Designing a Minibinder for a DUF4288 Protein

The target is a DUF4288 domain-containing protein from Bacillales, possibly one domain of a longer chain. Its binding site spans a sheet of strands, the adjoining loops and neighbouring helices.

Target sequence: MARRRCYLVVAKAPEDVKLREANALFNDYIADQKRGQIVFHDHFVGEPGGVAFFDVQSEQQKAALQDDLPEWDIEIHPLILSRTAAGLVYQLDYTSTEYANVPLSDLIERVKKAEHEGTDPSDA

The starting design, a 70-residue helical minibinder: SETPEELVDILVYVSKKTDSPGVILLIIFEIFERGGLTLESKAKVLKVVKKFAPKIEPKVLKFILGELAQ

Structure prediction before any mutation:
Amino acid sequence: MARRRCYLVVAKAPEDVKLREANALFNDYIADQKRGQIVFHDHFVGEPGGVAFFDVQSEQQKAALQDDLPEWDIEIHPLILSRTAAGLVYQLDYTSTEYANVPLSDLIERVKKAEHEGTDPSDA
Amino acid sequence: SETPEELVDILVYVSKKTDSPGVILLIIFEIFERGGLTLESKAKVLKVVKKFAPKIEPKVLKFILGELAQ
């Protein structure tokens, strides 16, 4: 039914890959659009690896999540939060004047509503 | 894996390796959407929240603590 889904990827580089090299490889991995749209990522502090959040729109993009990082330990976790809900949660991380006057309960309700309504454009 | 307990394990693991609250908040909210946390799992989440509390907007922190107390 719905082919669009967000995934959390936890990528652990082999211990013998240098930190800067691992970060560069991970950057190339997340930049390739064959894995859908990168929403955000973060590198591990002081060790090789990172986390990434992808908006995946096809089975081909889902399959590609395991590509291009040979010998890395790739964990792929499907999420129930929609792309829109995840974007709202990410904005809670920033102290922004644009959101300073929005009641927090309102933002939380928007996250829940976006998740439950399934307003994924690919389903329309 | 999609169980709340598995996500809590991921949260704990990632929390030891990142300084940014962004991915931490995302995983916490994903856990809340699934619900059904045991007292043990809530304690693990609370420990992570305590570590990142200085970097979390106070209103967001209050919401998270309220959810954990439920």

All structures and outcomes here are computed predictions, untested by experiment. Each round makes its mutations in the binder, starting from the best design so far.

1. Is D19F/E33L predicted to improve on the starting design? Prediction: No, it is a large step backward. Binder D19 originally touches target V45, while binder E33 rests against target I80 and L81, near the like-charged E115. With both acids replaced by hydrophobic residues, the binder has no reliable placement. Either mutation could be responsible, and neither is kept.

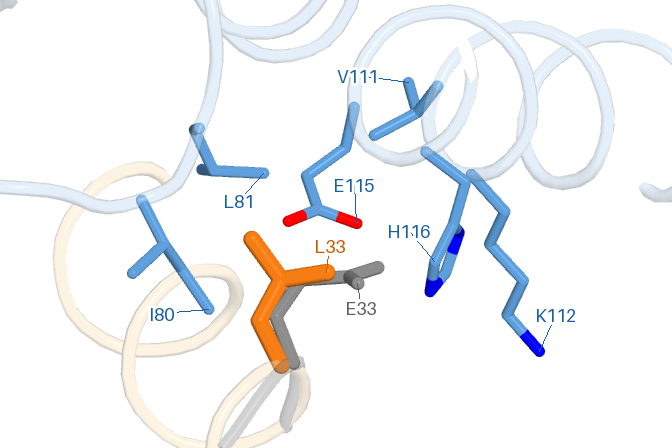
E33L is overlaid on the earlier pose near target I80, L81 and E115, with the old side chain gray, the new one orange and target residues blue. In every panel, a dashed line is a polar contact in that particular model; the description keeps to bonds found in a majority of the models.

2. Does E30I raise, lower or preserve binding? Prediction: It lowers it sharply. Binder E30, in helix 2, lies against the target's L79–L81 loop and hydrogen-bonds to the backbone of I80 and L81. An isoleucine side chain cannot make these bonds, which may explain why no convincing complex emerges.

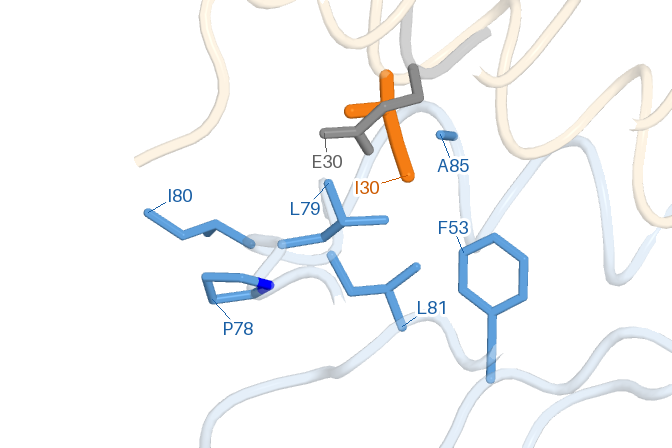
E30I is shown beside target L79, I80 and L81.

3. Does binding get better or worse with K17I/D19I? Prediction: Much worse, most likely. Binder K17 contacts target F44, forms a salt bridge with E47 and shares a backbone hydrogen bond with V45, which binder D19 also touches. The variant's position is uncertain. Losing the salt bridge could contribute, but the two mutations cannot be separated.

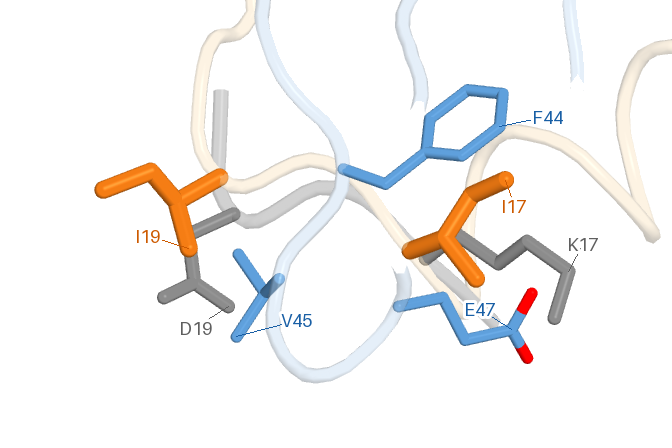
K17I/D19I is shown with target F44, V45 and E47.

4. Would you expect E30D to improve on the starting design? Prediction: Yes, an improvement. Aspartate keeps the packing on the target's L79–L81 loop and the hydrogen bonds to its backbone, and binder L7 now reaches target L79. The shorter acid may let the binder sit closer. E30D is carried forward.

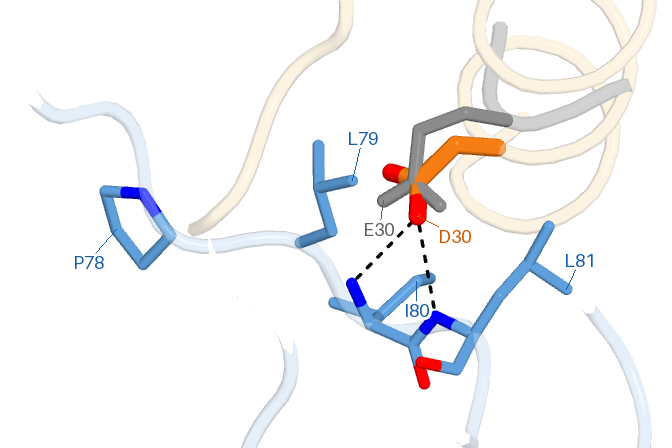
E30D is shown against target P78, L79, I80 and L81.

5. Will D19V strengthen, weaken or preserve binding? Prediction: It roughly preserves it. Valine still touches target V45 and removes a negative charge near target D42. Binder V23 gains target F53, but binder T18 loses its hydrogen bond to D42. These effects may cancel, and the best design so far stands.

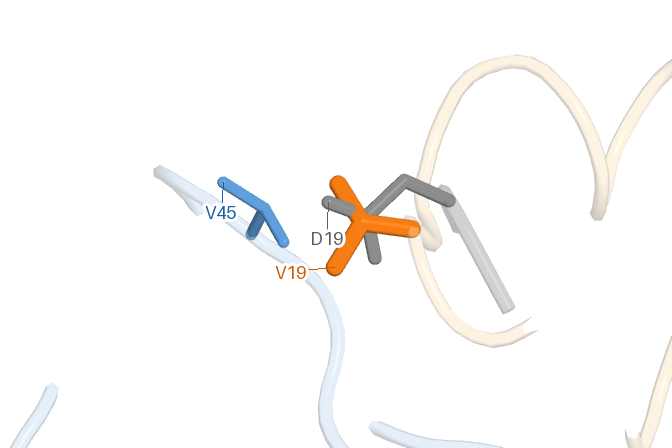
D19V is shown next to target V45.

6. Can you tell whether binding gets worse or better with L26I/K59P? Prediction: Better, most likely. Binder I26 keeps target F40, F53 and V89 while letting go of A86, and P59 touches target L104 as the lysine did. Binder V23 and I27 gain target F53, and binder E57 hydrogen-bonds to target S96, although V23 leaves target V51 and binder V60 leaves target L92. A closer fit around F53 may help, but neither mutation can take sole credit. Both are kept.

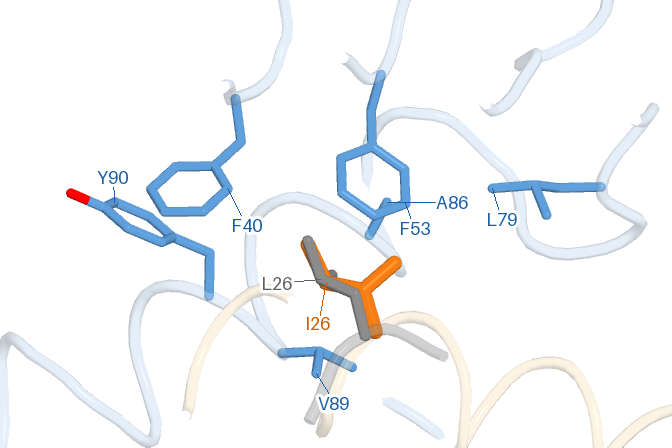
L26I is shown among target F40, F53, A86 and V89.

7. Is I10L/E57R an improvement on the best design so far? Prediction: No, a step backward. Binder position 10 still touches target H77, but R57 trades the hydrogen bond with target S96 for contact with Y94. Despite some new packing elsewhere, binder E2, L7 and Y13 lose target R5, L79 and K12, respectively. These losses may account for the decline, and either mutation could contribute.

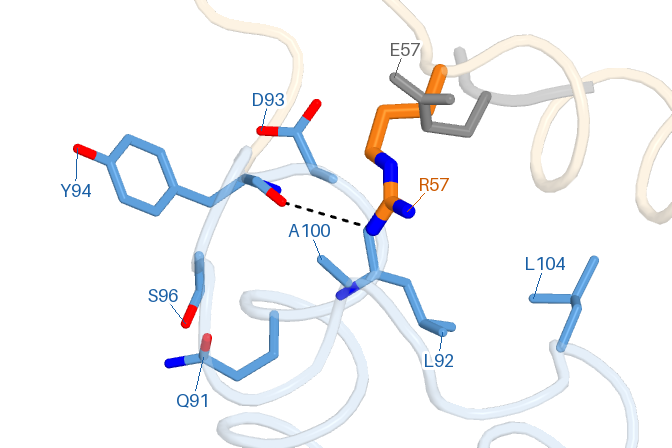
E57R is shown near target L92, Y94 and S96.

8. Does D30S/E40D raise binding, lower it or leave it alone? Prediction: It lowers it greatly. The binder cannot be placed with confidence. Binder E40 has no stable contact with the target to lose, so suspicion falls on S30, probably a poor substitute for the acid that bonds to the backbone of target I80 and L81.

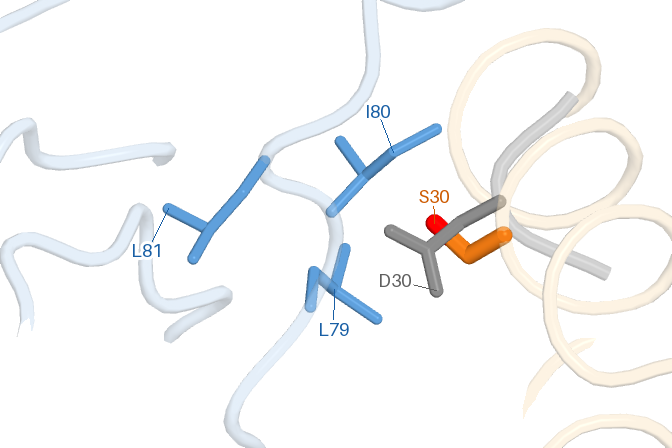
D30S is shown beside target L79, I80 and L81.

9. Is binding better or worse with E57F? Prediction: Worse, most likely. Phenylalanine still touches target S96 but cannot keep the glutamate's hydrogen bond, which suggests that the acid suits this polar neighbour better. Binder Y13, V14 and I27 also lose target K12, V51 and F53, respectively, so the cost may extend beyond one position.

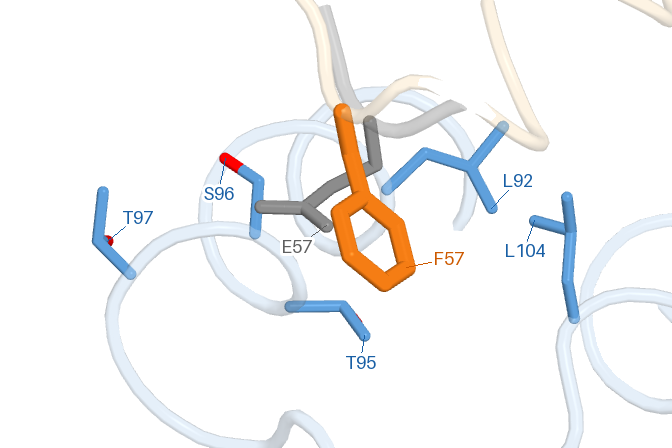
E57F is shown with target T95, S96 and T97.

10. Would D30R/F63R improve on the best design so far? Prediction: No, it falls far behind. One arginine replaces the small acid at the target's L79–L81 loop, and the other replaces a ring resting on target I108 and K112. No dependable pose results. A long, positive side chain could plausibly disrupt either spot.

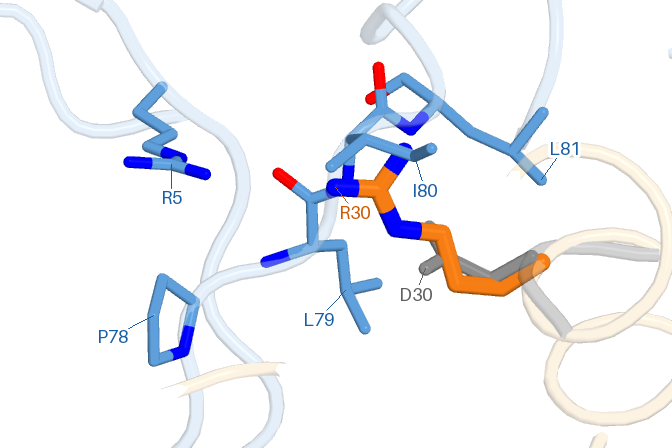
D30R is overlaid on the earlier pose near target R5, L79, I80 and L81.

11. Should D30V/E57Q raise, lower or maintain binding? Prediction: It lowers it steeply. Again the binder's placement is unreliable. Glutamine could in principle still hydrogen-bond to target S96, whereas valine's side chain offers nothing to the backbone of target I80 and L81. Given round 2, D30V is the likelier cause.

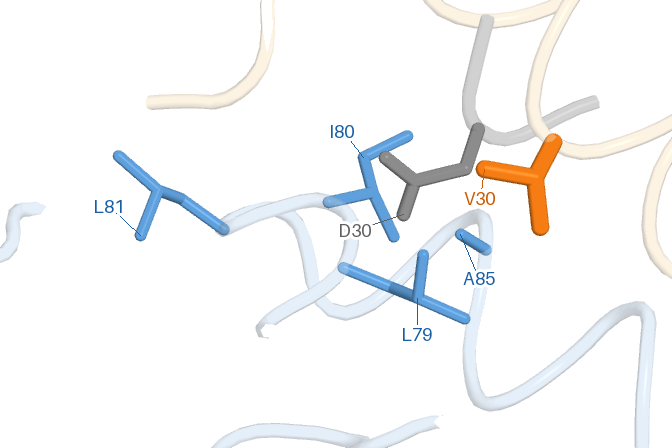
D30V is shown with target L79, I80, L81 and A85.

12. Which way does binding go with T18V/V23G, better or worse? Prediction: Better, most likely. Binder V18 rests on target D42 without the threonine's hydrogen bond, and G23 only grazes target F40 and F53, where valine made firm contact. Binder I26 gains target Y90. Removing bulk may let helix 2 settle, though the contacts do not clearly explain the gain. The pair is carried forward.

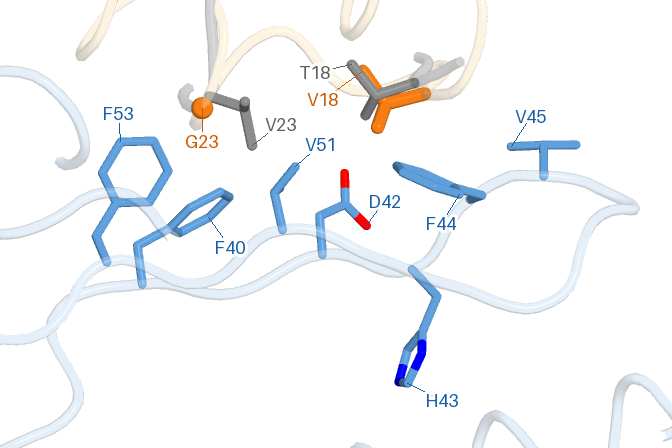
T18V/V23G is shown with target F40, D42 and F53.

13. Is F29P an advance on the best design so far? Prediction: No, a large step backward. Binder F29 lies against target V89, whereas P29 meets target L81, T84, A85 and L88 in a shifted pose. Some contacts appear, but binder L7, V18 and I26 lose target L79, D42 and Y90, respectively. Proline lacks a backbone NH and probably distorts the middle of helix 2.

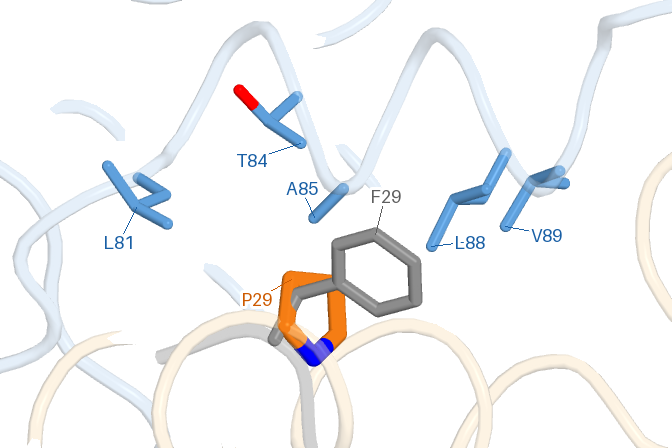
F29P is shown among target L81, T84, A85, L88 and V89.

14. Does K17W increase, decrease or preserve binding? Prediction: It more or less preserves it. Tryptophan loses the salt bridge to target E47 but keeps the packing on F44 and E47 and the backbone hydrogen bond with V45. Binder Y13 and V18 also reach target F44, perhaps compensating. The charge seems dispensable when packing holds, though K17 stays in the design.

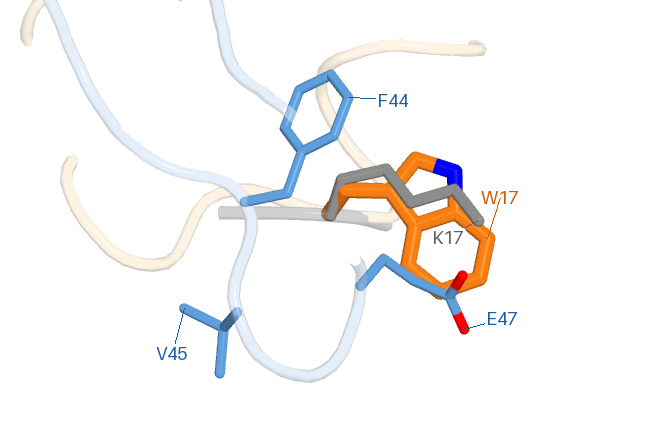
K17W is shown against target F44, V45 and E47.

15. Does binding get worse or better with E2M/P59L? Prediction: Most likely neither. Binder position 2 exchanges a salt bridge with target R5 for contact with H77, L59 stays on target L104, and binder L7 leaves target L79. Both mutated positions appear tolerant, and the pair is not adopted.

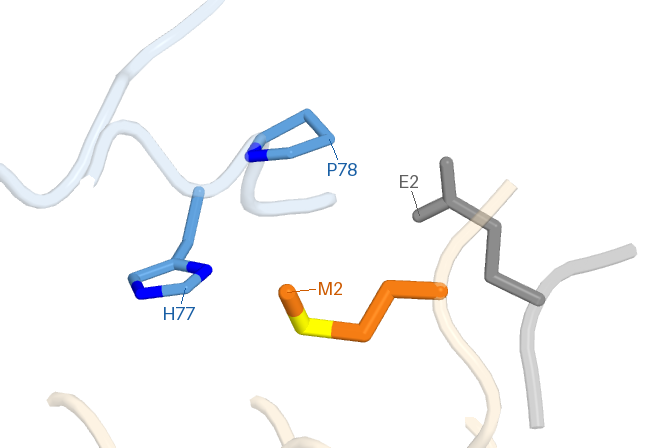
E2M is shown near target H77 and P78, with the old binder overlaid on the new pose.

16. Would you rank E6Q/L7I above the best design so far? Prediction: No, roughly equal. Binder position 6 makes no lasting target contact in either form, and I7 gives up the leucine's contact with target L79. Binder I26 and D30 also lose packing on target Y90 and I80, respectively. These contacts seem to matter little, and the design stays as it is.

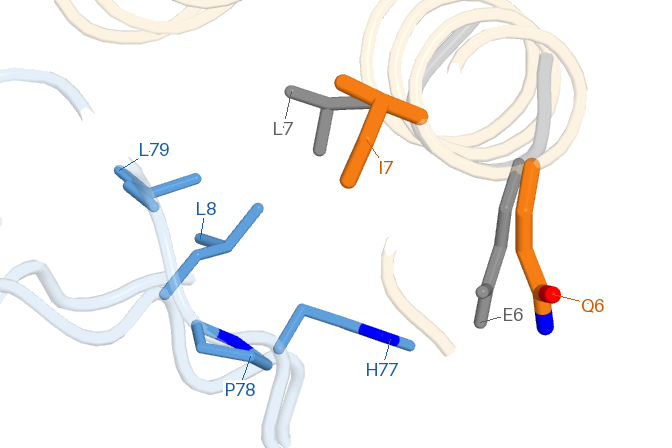
E6Q/L7I is shown near target L8, H77, P78 and L79.

The best design overall carries T18V/V23G/L26I/E30D/K59P. It ranks far above the start, and its interface is predicted with confidence.

Its sequence: SETPEELVDILVYVSKKVDSPGGILIIIFDIFERGGLTLESKAKVLKVVKKFAPKIEPPVLKFILGELAQ

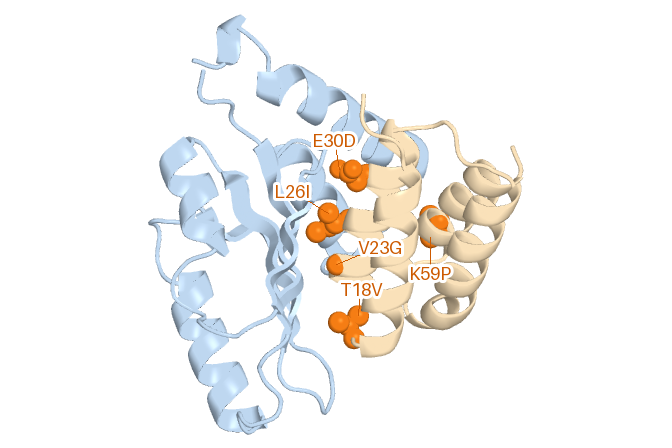
The whole final complex shows the target in pale blue and the binder in pale orange, with side chains that differ from the start as orange spheres.

What, then, does this target want? Above all, the predictions favor an acid at binder position 30, aspartate over glutamate, hydrogen-bonded to the backbone of target I80 and L81. Beside it, hydrophobic binder residues I26, I27 and F29 cover the patch formed by target L8, F40, F53, V89 and Y90. Isoleucine at 26 is favored together with proline at 59, as is glycine at 23 together with valine at 18.

Toward the edges, the predictions favor a side chain at binder position 17 that can lie along target F44 and E47, whether lysine or tryptophan, and glutamate at 57 beside target S96. Binder E33 and F63 are prudent to keep, although each is only ever changed alongside another residue. The changes to avoid are losing the acid at 30, placing phenylalanine or possibly arginine at 57, and putting proline at 29, in the middle of helix 2.